# Editing a minibinder against the toxin RelE

A lysine near the N terminus of the bacterial addiction module toxin RelE reaches between helices 2 and 3 of a 91-residue minibinder, where acidic and polar side chains surround it.

Target: MNVIKKKKLDGYATQHTDAAEQLTSWRKLFEKSDFSDIHAIRAALPTADFADPYTVFNIKGNNYRLITIIHYRPQRVYIKEFFTHAEYDQWNRKRSKRK

Starting binder: MSGFNRAKVIEYLKKIIAVVRRAKNGEISVDEMFKEANPIVDLIDELDEQGETEVSDKLQDIYLDLYNVWARTGSVALFLEKLEKYLKELQ

Folding the sequences together gives this model.
């Protein structure tokens, strides 16, 4: 798949050096793979979560969340956000304010 | 944002508006519309690599909205209105 805004992703690795190796492994997996849907992704990364329209990945165990959008037809992955667990919980609460 | 990058973004937005109007008018297919718009992906990455992160993020959001128009889950009229507003803000 084509990963859009790779420099944004590299910036996360620079800012969070403890996550850098796993962010690089994540990017390499996606660049070399042609995932057809979320089920194919979860076969490779069982902890991947879909929170419409986002696909969320655990990085460095439960420490970080990588927030993406994935368009399967054009085979593109868009880098959106990178959060600590606490930042993700806050961001997710703001998203769910609609009852 | 540099004056050079501003001019590139303005030029691209005008091209997108024109291509979407042609598709809306039946002059080209939505597949042709999306194919002609594909060069924005290179501009998004170019701007990001230059450190123009905020405008790069904005163009990424515009492209994601265009995908929804192509997939027929997004409104063409609302998309055009949003683009014309942004173009006006840059000019």
């Amino acid at each position: 798949m084509n990963v859009i805004k790779k420099k944004k992703l590299d910036g996360y690795a620079t800012q969070h050096t403890d996550a850098a190796e796993q962010l690089t492994s994540w990017r390499k997996l996606f660049e070399k793979s042609d995932f057809s849907d979320i089920h194919a992704i979860r076969a490779a990364l069982p902890t991947a979560d879909f929170a419409d329209p986002y696909t969320v990945f655990n990085i460095k165990g439960n420490n970080y969340r990588l927030i993406t959008i994935i368009h399967y037809r054009p085979q593109r992955v868009y880098i959106k956000e990178f959060f600590t667990h606490a930042e993700y919980d806050q961001w997710n609460r703001k998203r769910s304010k609609r009852k | 944002m540099s004056g050079f990058n501003r001019a590139k973004v303005i030029e691209y937005l005008k091209k997108i508006i024109a291509v979407v109007r042609r598709a809306k008018n039946g002059e080209i297919s939505v597949d042709e519309m999306f194919k002609e718009a594909n060069p924005i992906v290179d501009l998004i990455d170019e701007l990001d690599e230059q450190g123009e992160t905020e405008v790069s993020d904005k163009l990424q959001d515009i492209y994601l909205d265009l995908y929804n128009v192509w997939a027929r889950t997004g409104s063409v009229a609302l998309f055009l209105e949003k683009l014309e507003k942004y173009l006006k803000e840059l000019q």

All structures and binding effects here are computed rather than measured, and may be mistaken.

That lysine, target K5, forms salt bridges with binder D48 and D57. Farther along, binder helix 3 crosses the strands bearing target I69, H71 and Y78. Each candidate edits the running best binder, and its edits carry forward only if it takes that place.

## I44->Y + E49->S

I44->Y + E49->S leaves a much weaker predicted binder. Binder I44 lies against target K5, while binder E49 touches target K7 and hydrogen-bonds to it through the backbone. The candidate cannot be placed reliably. Tyrosine may crowd the site, or serine may give up useful negative charge, but the effects cannot be separated.

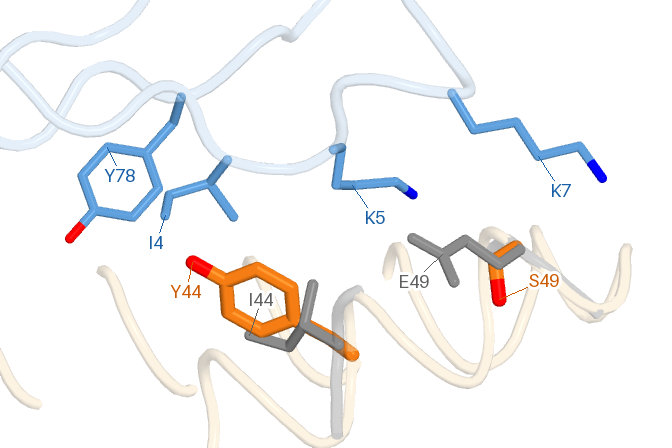
I44->Y + E49->S overlaid on the earlier pose, with old side chains gray, new ones orange, and target I4, K5, K7 and Y78 blue. The close-ups each come from a single predicted structure, whose polar contacts are dashed; only those that persist from model to model count as bonds in the text.

## W70->K

Taken alone, the W70->K variant is expected to bind far less tightly than the running best. The tryptophan rests against target R73, and without it no dependable pose emerges. An indole suits an arginine neighbour, whereas lysine probably brings repulsion as well as removing that flat surface.

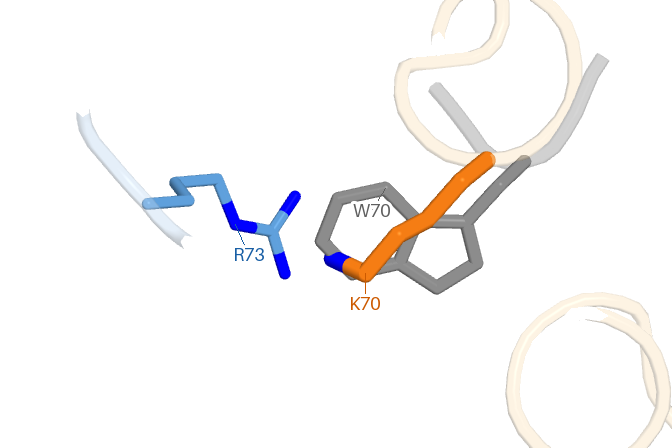
W70->K overlaid on the earlier pose, beside target R73.

## I44->S + D61->S

Predicted affinity after I44->S + D61->S stands below that of the running best. Binder I44 contacts target K5, and binder D61 pairs with target K80. The new arrangement is uncertain, but serine presumably replaces neither the hydrocarbon surface nor the charge.

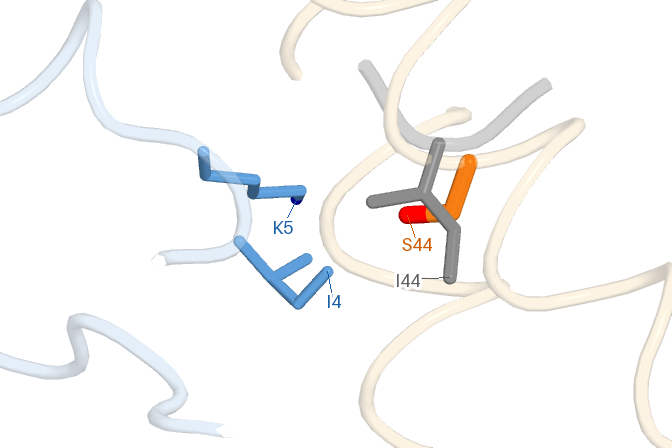
I44->S beside target I4 and K5.

## Q60->N + L64->I

Q60->N + L64->I yields a much stronger predicted binder, and both edits carry forward. Asparagine keeps glutamine's contact with target K5 and its hydrogen bond to the target I79 backbone, but leaves target Y78. Isoleucine covers target I69 and Y78 as leucine does.

On helix 2, binder D45 moves its hydrogen bond from the backbone of target K5 to that of K6. Target K7 gains contact with binder D45 and a salt bridge with binder E49. Binder N38 loses its bond to target R76, and binder D48 its packing against target K5. The helices may settle more comfortably, though neither edit can be credited alone.

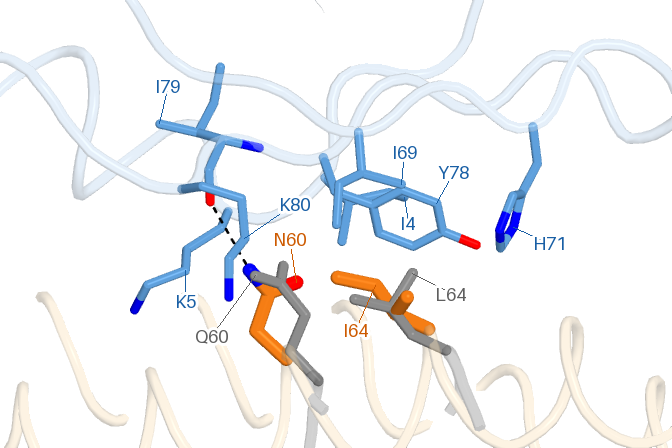
Q60->N + L64->I among target K5, I69, Y78 and I79.

## Y67->W

By itself, the Y67->W variant is predicted to hold the target far less tightly than the running best. The tyrosine sits against target H71 and P74, where a strand gives way to a loop. The candidate has no trustworthy pose, suggesting that the larger ring fits this corner poorly.

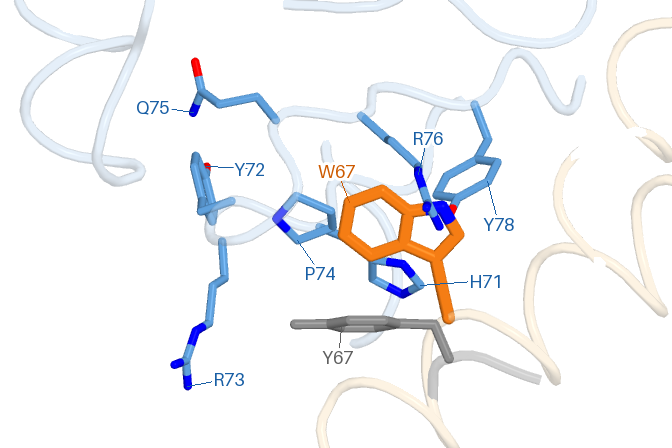
Y67->W overlaid on the earlier pose, near target H71, R73, P74 and R76.

## I64->P

Computed affinity after I64->P stands above that of the running best, so proline is kept. It retains contact with target Y78 but loses target I69. Binder F34 now meets target P74 and R76, and binder N38 regains its bond to that arginine. The recently gained contacts of binder D45 and E49 with target K6 and K7 disappear.

Proline usually disturbs a helix because it lacks a backbone amide hydrogen. Here a small distortion might help seat the binder, although the contacts do not establish that.

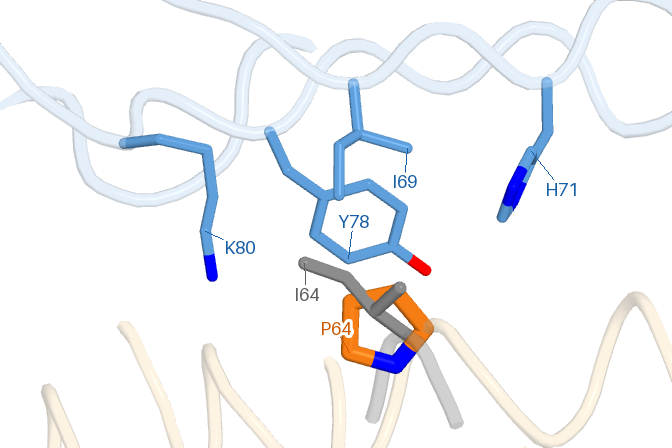
I64->P beside target I69, H71, Y78 and K80.

## D48->E + D57->Q

D48->E + D57->Q leaves the binder much weaker in prediction. Both aspartates form salt bridges with target K5; binder D57 also pairs with target K8, and binder D48 hydrogen-bonds with target K7 and K8. No reliable pose remains. Lengthening one acid and neutralising the other plausibly upsets a closely fitted network.

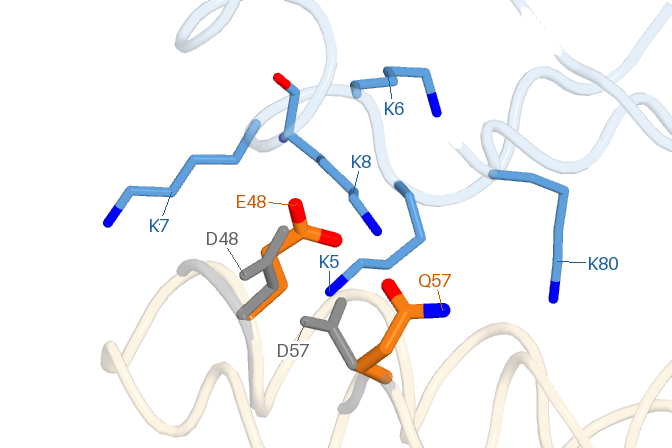
D48->E + D57->Q overlaid on the earlier pose, near target K5, K7 and K8.

## N38->Q + P64->L

The N38->Q + P64->L variant is expected to bind far less tightly than the running best. Binder N38 hydrogen-bonds to target R76, and binder P64 touches target Y78; their replacements cannot be located with confidence. Glutamine may overreach its partner, or leucine may undo a helix shape set by proline. Leucine does fit in the starting design, so context probably matters.

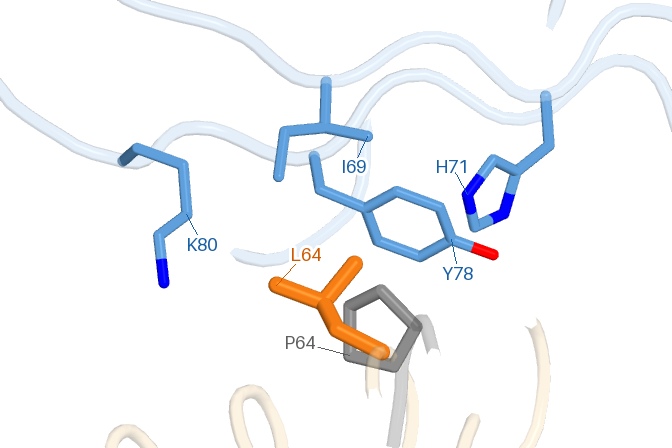
P64->L beside target I69, H71 and Y78.

## P64->H + W70->E

Modelled affinity after P64->H + W70->E falls far below that of the running best. The edits remove proline from target Y78 and tryptophan from target R73 and P74, leaving the pose unresolved. Glutamate could in principle pair with the arginine, but that opportunity apparently does not offset the combined changes in packing.

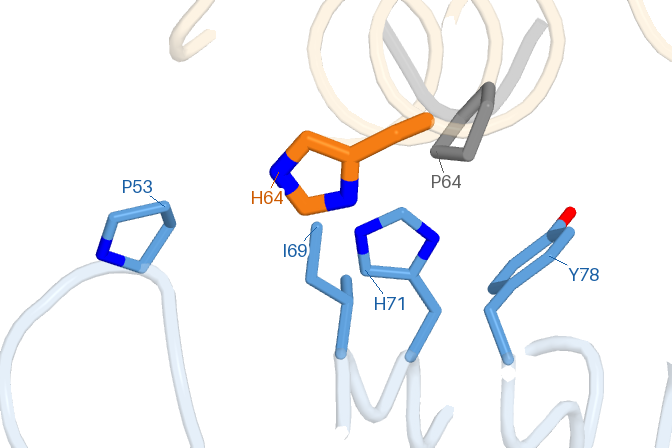
P64->H overlaid on the earlier pose, near target P53, I69, H71 and Y78.

## N60->W + P64->T

N60->W + P64->T gives a far weaker predicted binder. Binder N60 touches target K5 and hydrogen-bonds with target I79 and K80, while binder P64 meets target Y78. The candidate finds no convincing placement. Tryptophan may be too bulky so near the target backbone, and losing proline may also contribute.

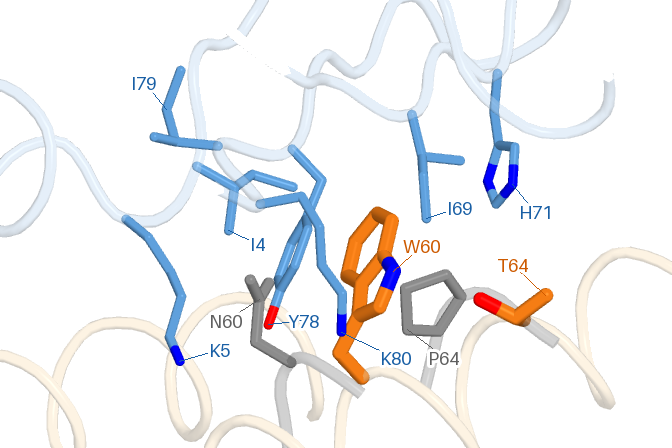
N60->W + P64->T among target K5, Y78, I79 and K80.

## N60->F + L66->S

The N60->F + L66->S variant is predicted to bind much less tightly than the running best. Phenylalanine spreads over target I4, K5, Y78, I79 and K80, but asparagine's hydrogen bonds are gone. Binder position 66 has no lasting target contact in either form.

Binder D31, V41 and N68 gain contacts with target R73, R76 and H71 respectively, while binder F34 leaves target P74 and R76, and binder D45 leaves target I4. The cost may lie in lost hydrogen bonds, a less stable binder, or both.

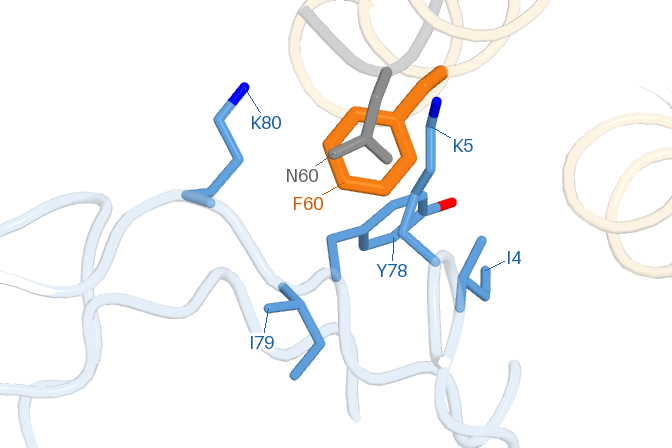
N60->F among target I4, K5, Y78, I79 and K80.

## N38->Q + Y67->M

Expected affinity after N38->Q + Y67->M sits far below that of the running best. Binder N38 hydrogen-bonds to target R76, and binder Y67 rests on target H71 and P74. Where their replacements lie is unclear. Flexible methionine may be a poor substitute for the flat ring, though the longer amide could also be responsible.

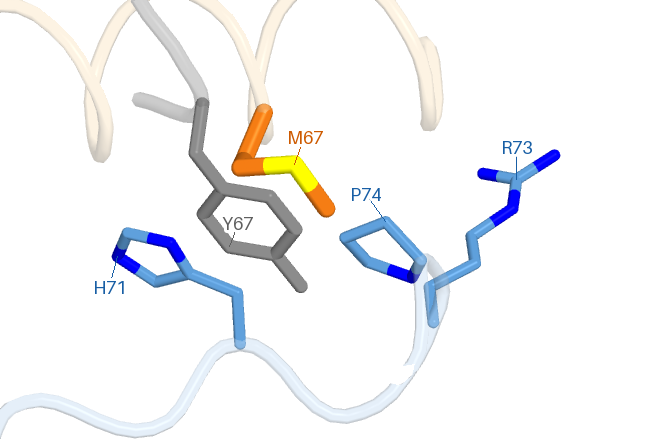
Y67->M beside target H71, R73 and P74.

## L66->A

L66->A is predicted to weaken binding greatly. Neither side chain consistently reaches the target, and only the contact between binder F34 and target R76 is lost, which hardly explains the drop. The leucine probably supports the binder's own fold, so its loss could also have hurt N60->F + L66->S.

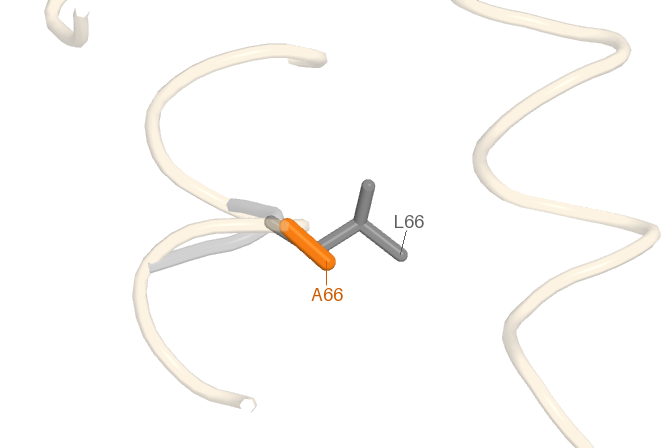
L66->A, with no target residue near enough to draw.

## A37->L + F79->M

The A37->L + F79->M variant is predicted to bind more tightly than the running best, and both edits are retained. Neither position, on helices 2 and 4 respectively, holds a steady target contact before or after. Elsewhere, binder V41 reaches target R76, binder P64 reaches target I69, and binder D45 bonds to the target K6 backbone. Binder F34 releases target P74 and R76, and binder D57 loses its bridge to target K8. Internal repacking may adjust the binding face, with either edit or both responsible.

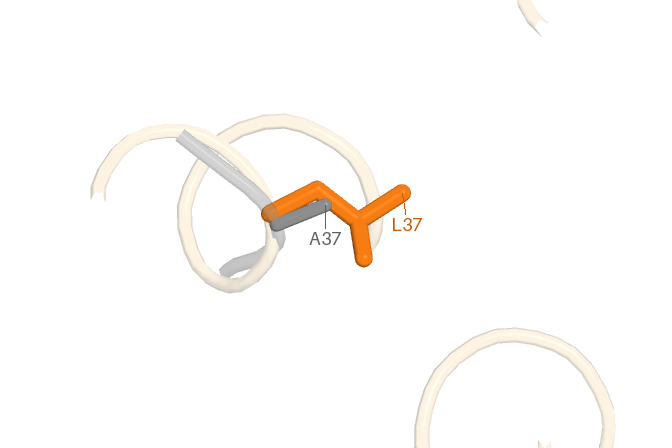
A37->L, with no target residue close enough to appear.

## T53->F + V69->A

Computed affinity after T53->F + V69->A lies far below that of the running best. Binder T53 only grazes target K5, and binder V69 has no persistent target partner, so the contacts explain little. The new pose is uncertain; crowding near the lysine and weakened support for helix 3 are both possible.

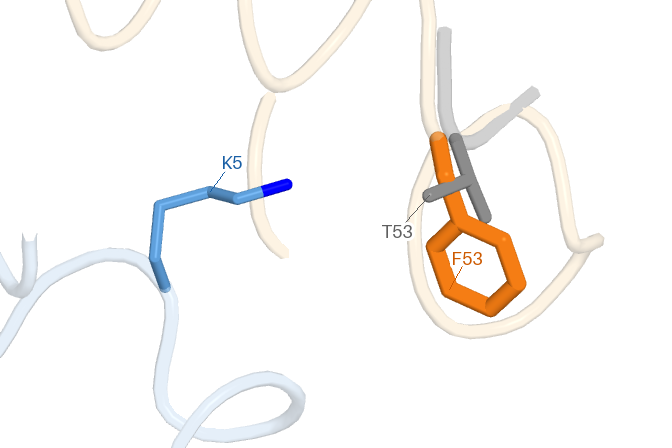
T53->F beside target K5.

## D57->L

D57->L leaves a much weaker predicted binder. The aspartate forms a salt bridge with target K5, and with leucine no credible pose appears. This single edit suggests that the lysine needs a charged partner here, which a hydrocarbon of similar shape cannot supply.

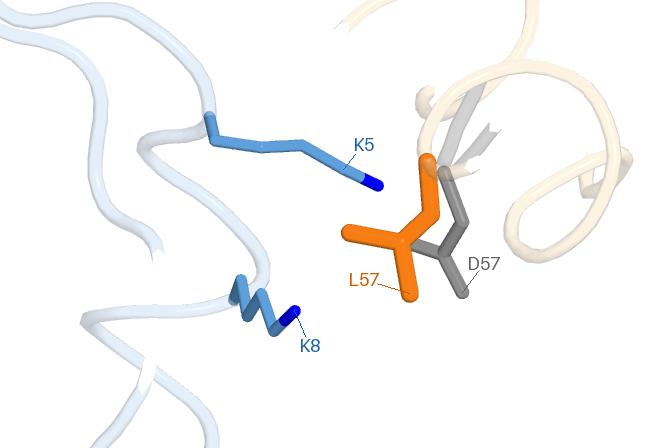
D57->L overlaid on the earlier pose, beside target K5 and K8.

## I44->M + D45->W

The I44->M + D45->W variant is expected to bind far less tightly than the running best. Binder I44 lies against target I4 and K5. Binder D45 touches target I4, bonds to the backbone of target K5 and K6, and pairs with the latter's charge. The candidate's placement is unresolved. Tryptophan is unlikely to reproduce that polar network, though methionine may share the blame.

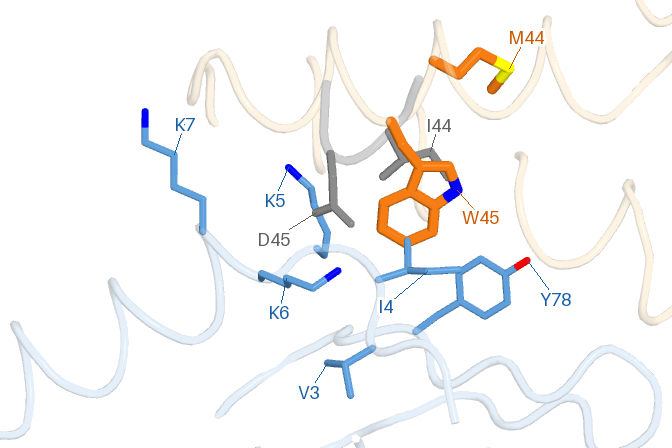
I44->M + D45->W overlaid on the earlier pose, near target I4, K5, K6 and K7.

## The resulting design

The overall best carries A37->L + Q60->N + L64->P + F79->M, with position 64 passing through isoleucine. It is predicted to bind far better than the start, and its interface is modelled with confidence.

Final binder: MSGFNRAKVIEYLKKIIAVVRRAKNGEISVDEMFKELNPIVDLIDELDEQGETEVSDKLNDIYPDLYNVWARTGSVALMLEKLEKYLKELQ

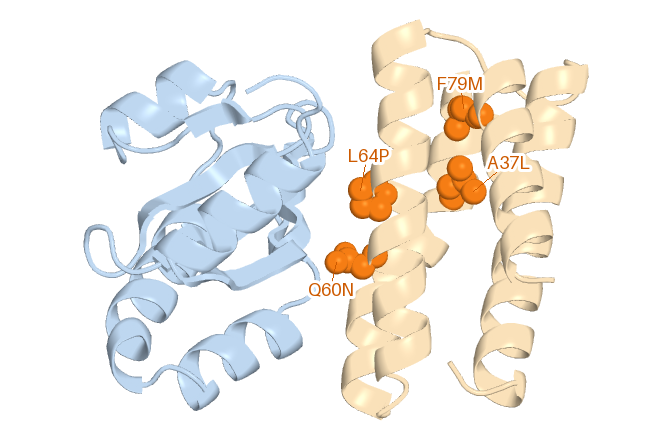
The final complex, with the target pale blue, the binder pale orange and side chains that differ from the start as orange spheres.

The predictions favor acids facing the target's lysines: binder D48 and D57 at target K5, binder D45 at target K6, and binder D61 at target K80. Of these, only D57 is tested alone. Compact polar groups complete the network, with binder S56 at target K5, binder N60 at the target I79 backbone, and binder N38 at target R76. Binder N68 also bonds to target H71, and binder R72 pairs with target D52.

For packing, they favor aliphatic binder V41 and I44 over target I4, binder P64 over target I69 and Y78, and binder Y67 against target H71 and P74. Binder W70 and L66 appear worth keeping, although neither is among the final contacts. The predictions argue against removing the acids, adding positive charge beside target R73, forcing larger rings into the interface, or trimming hydrophobic side chains that may support the binder's helices.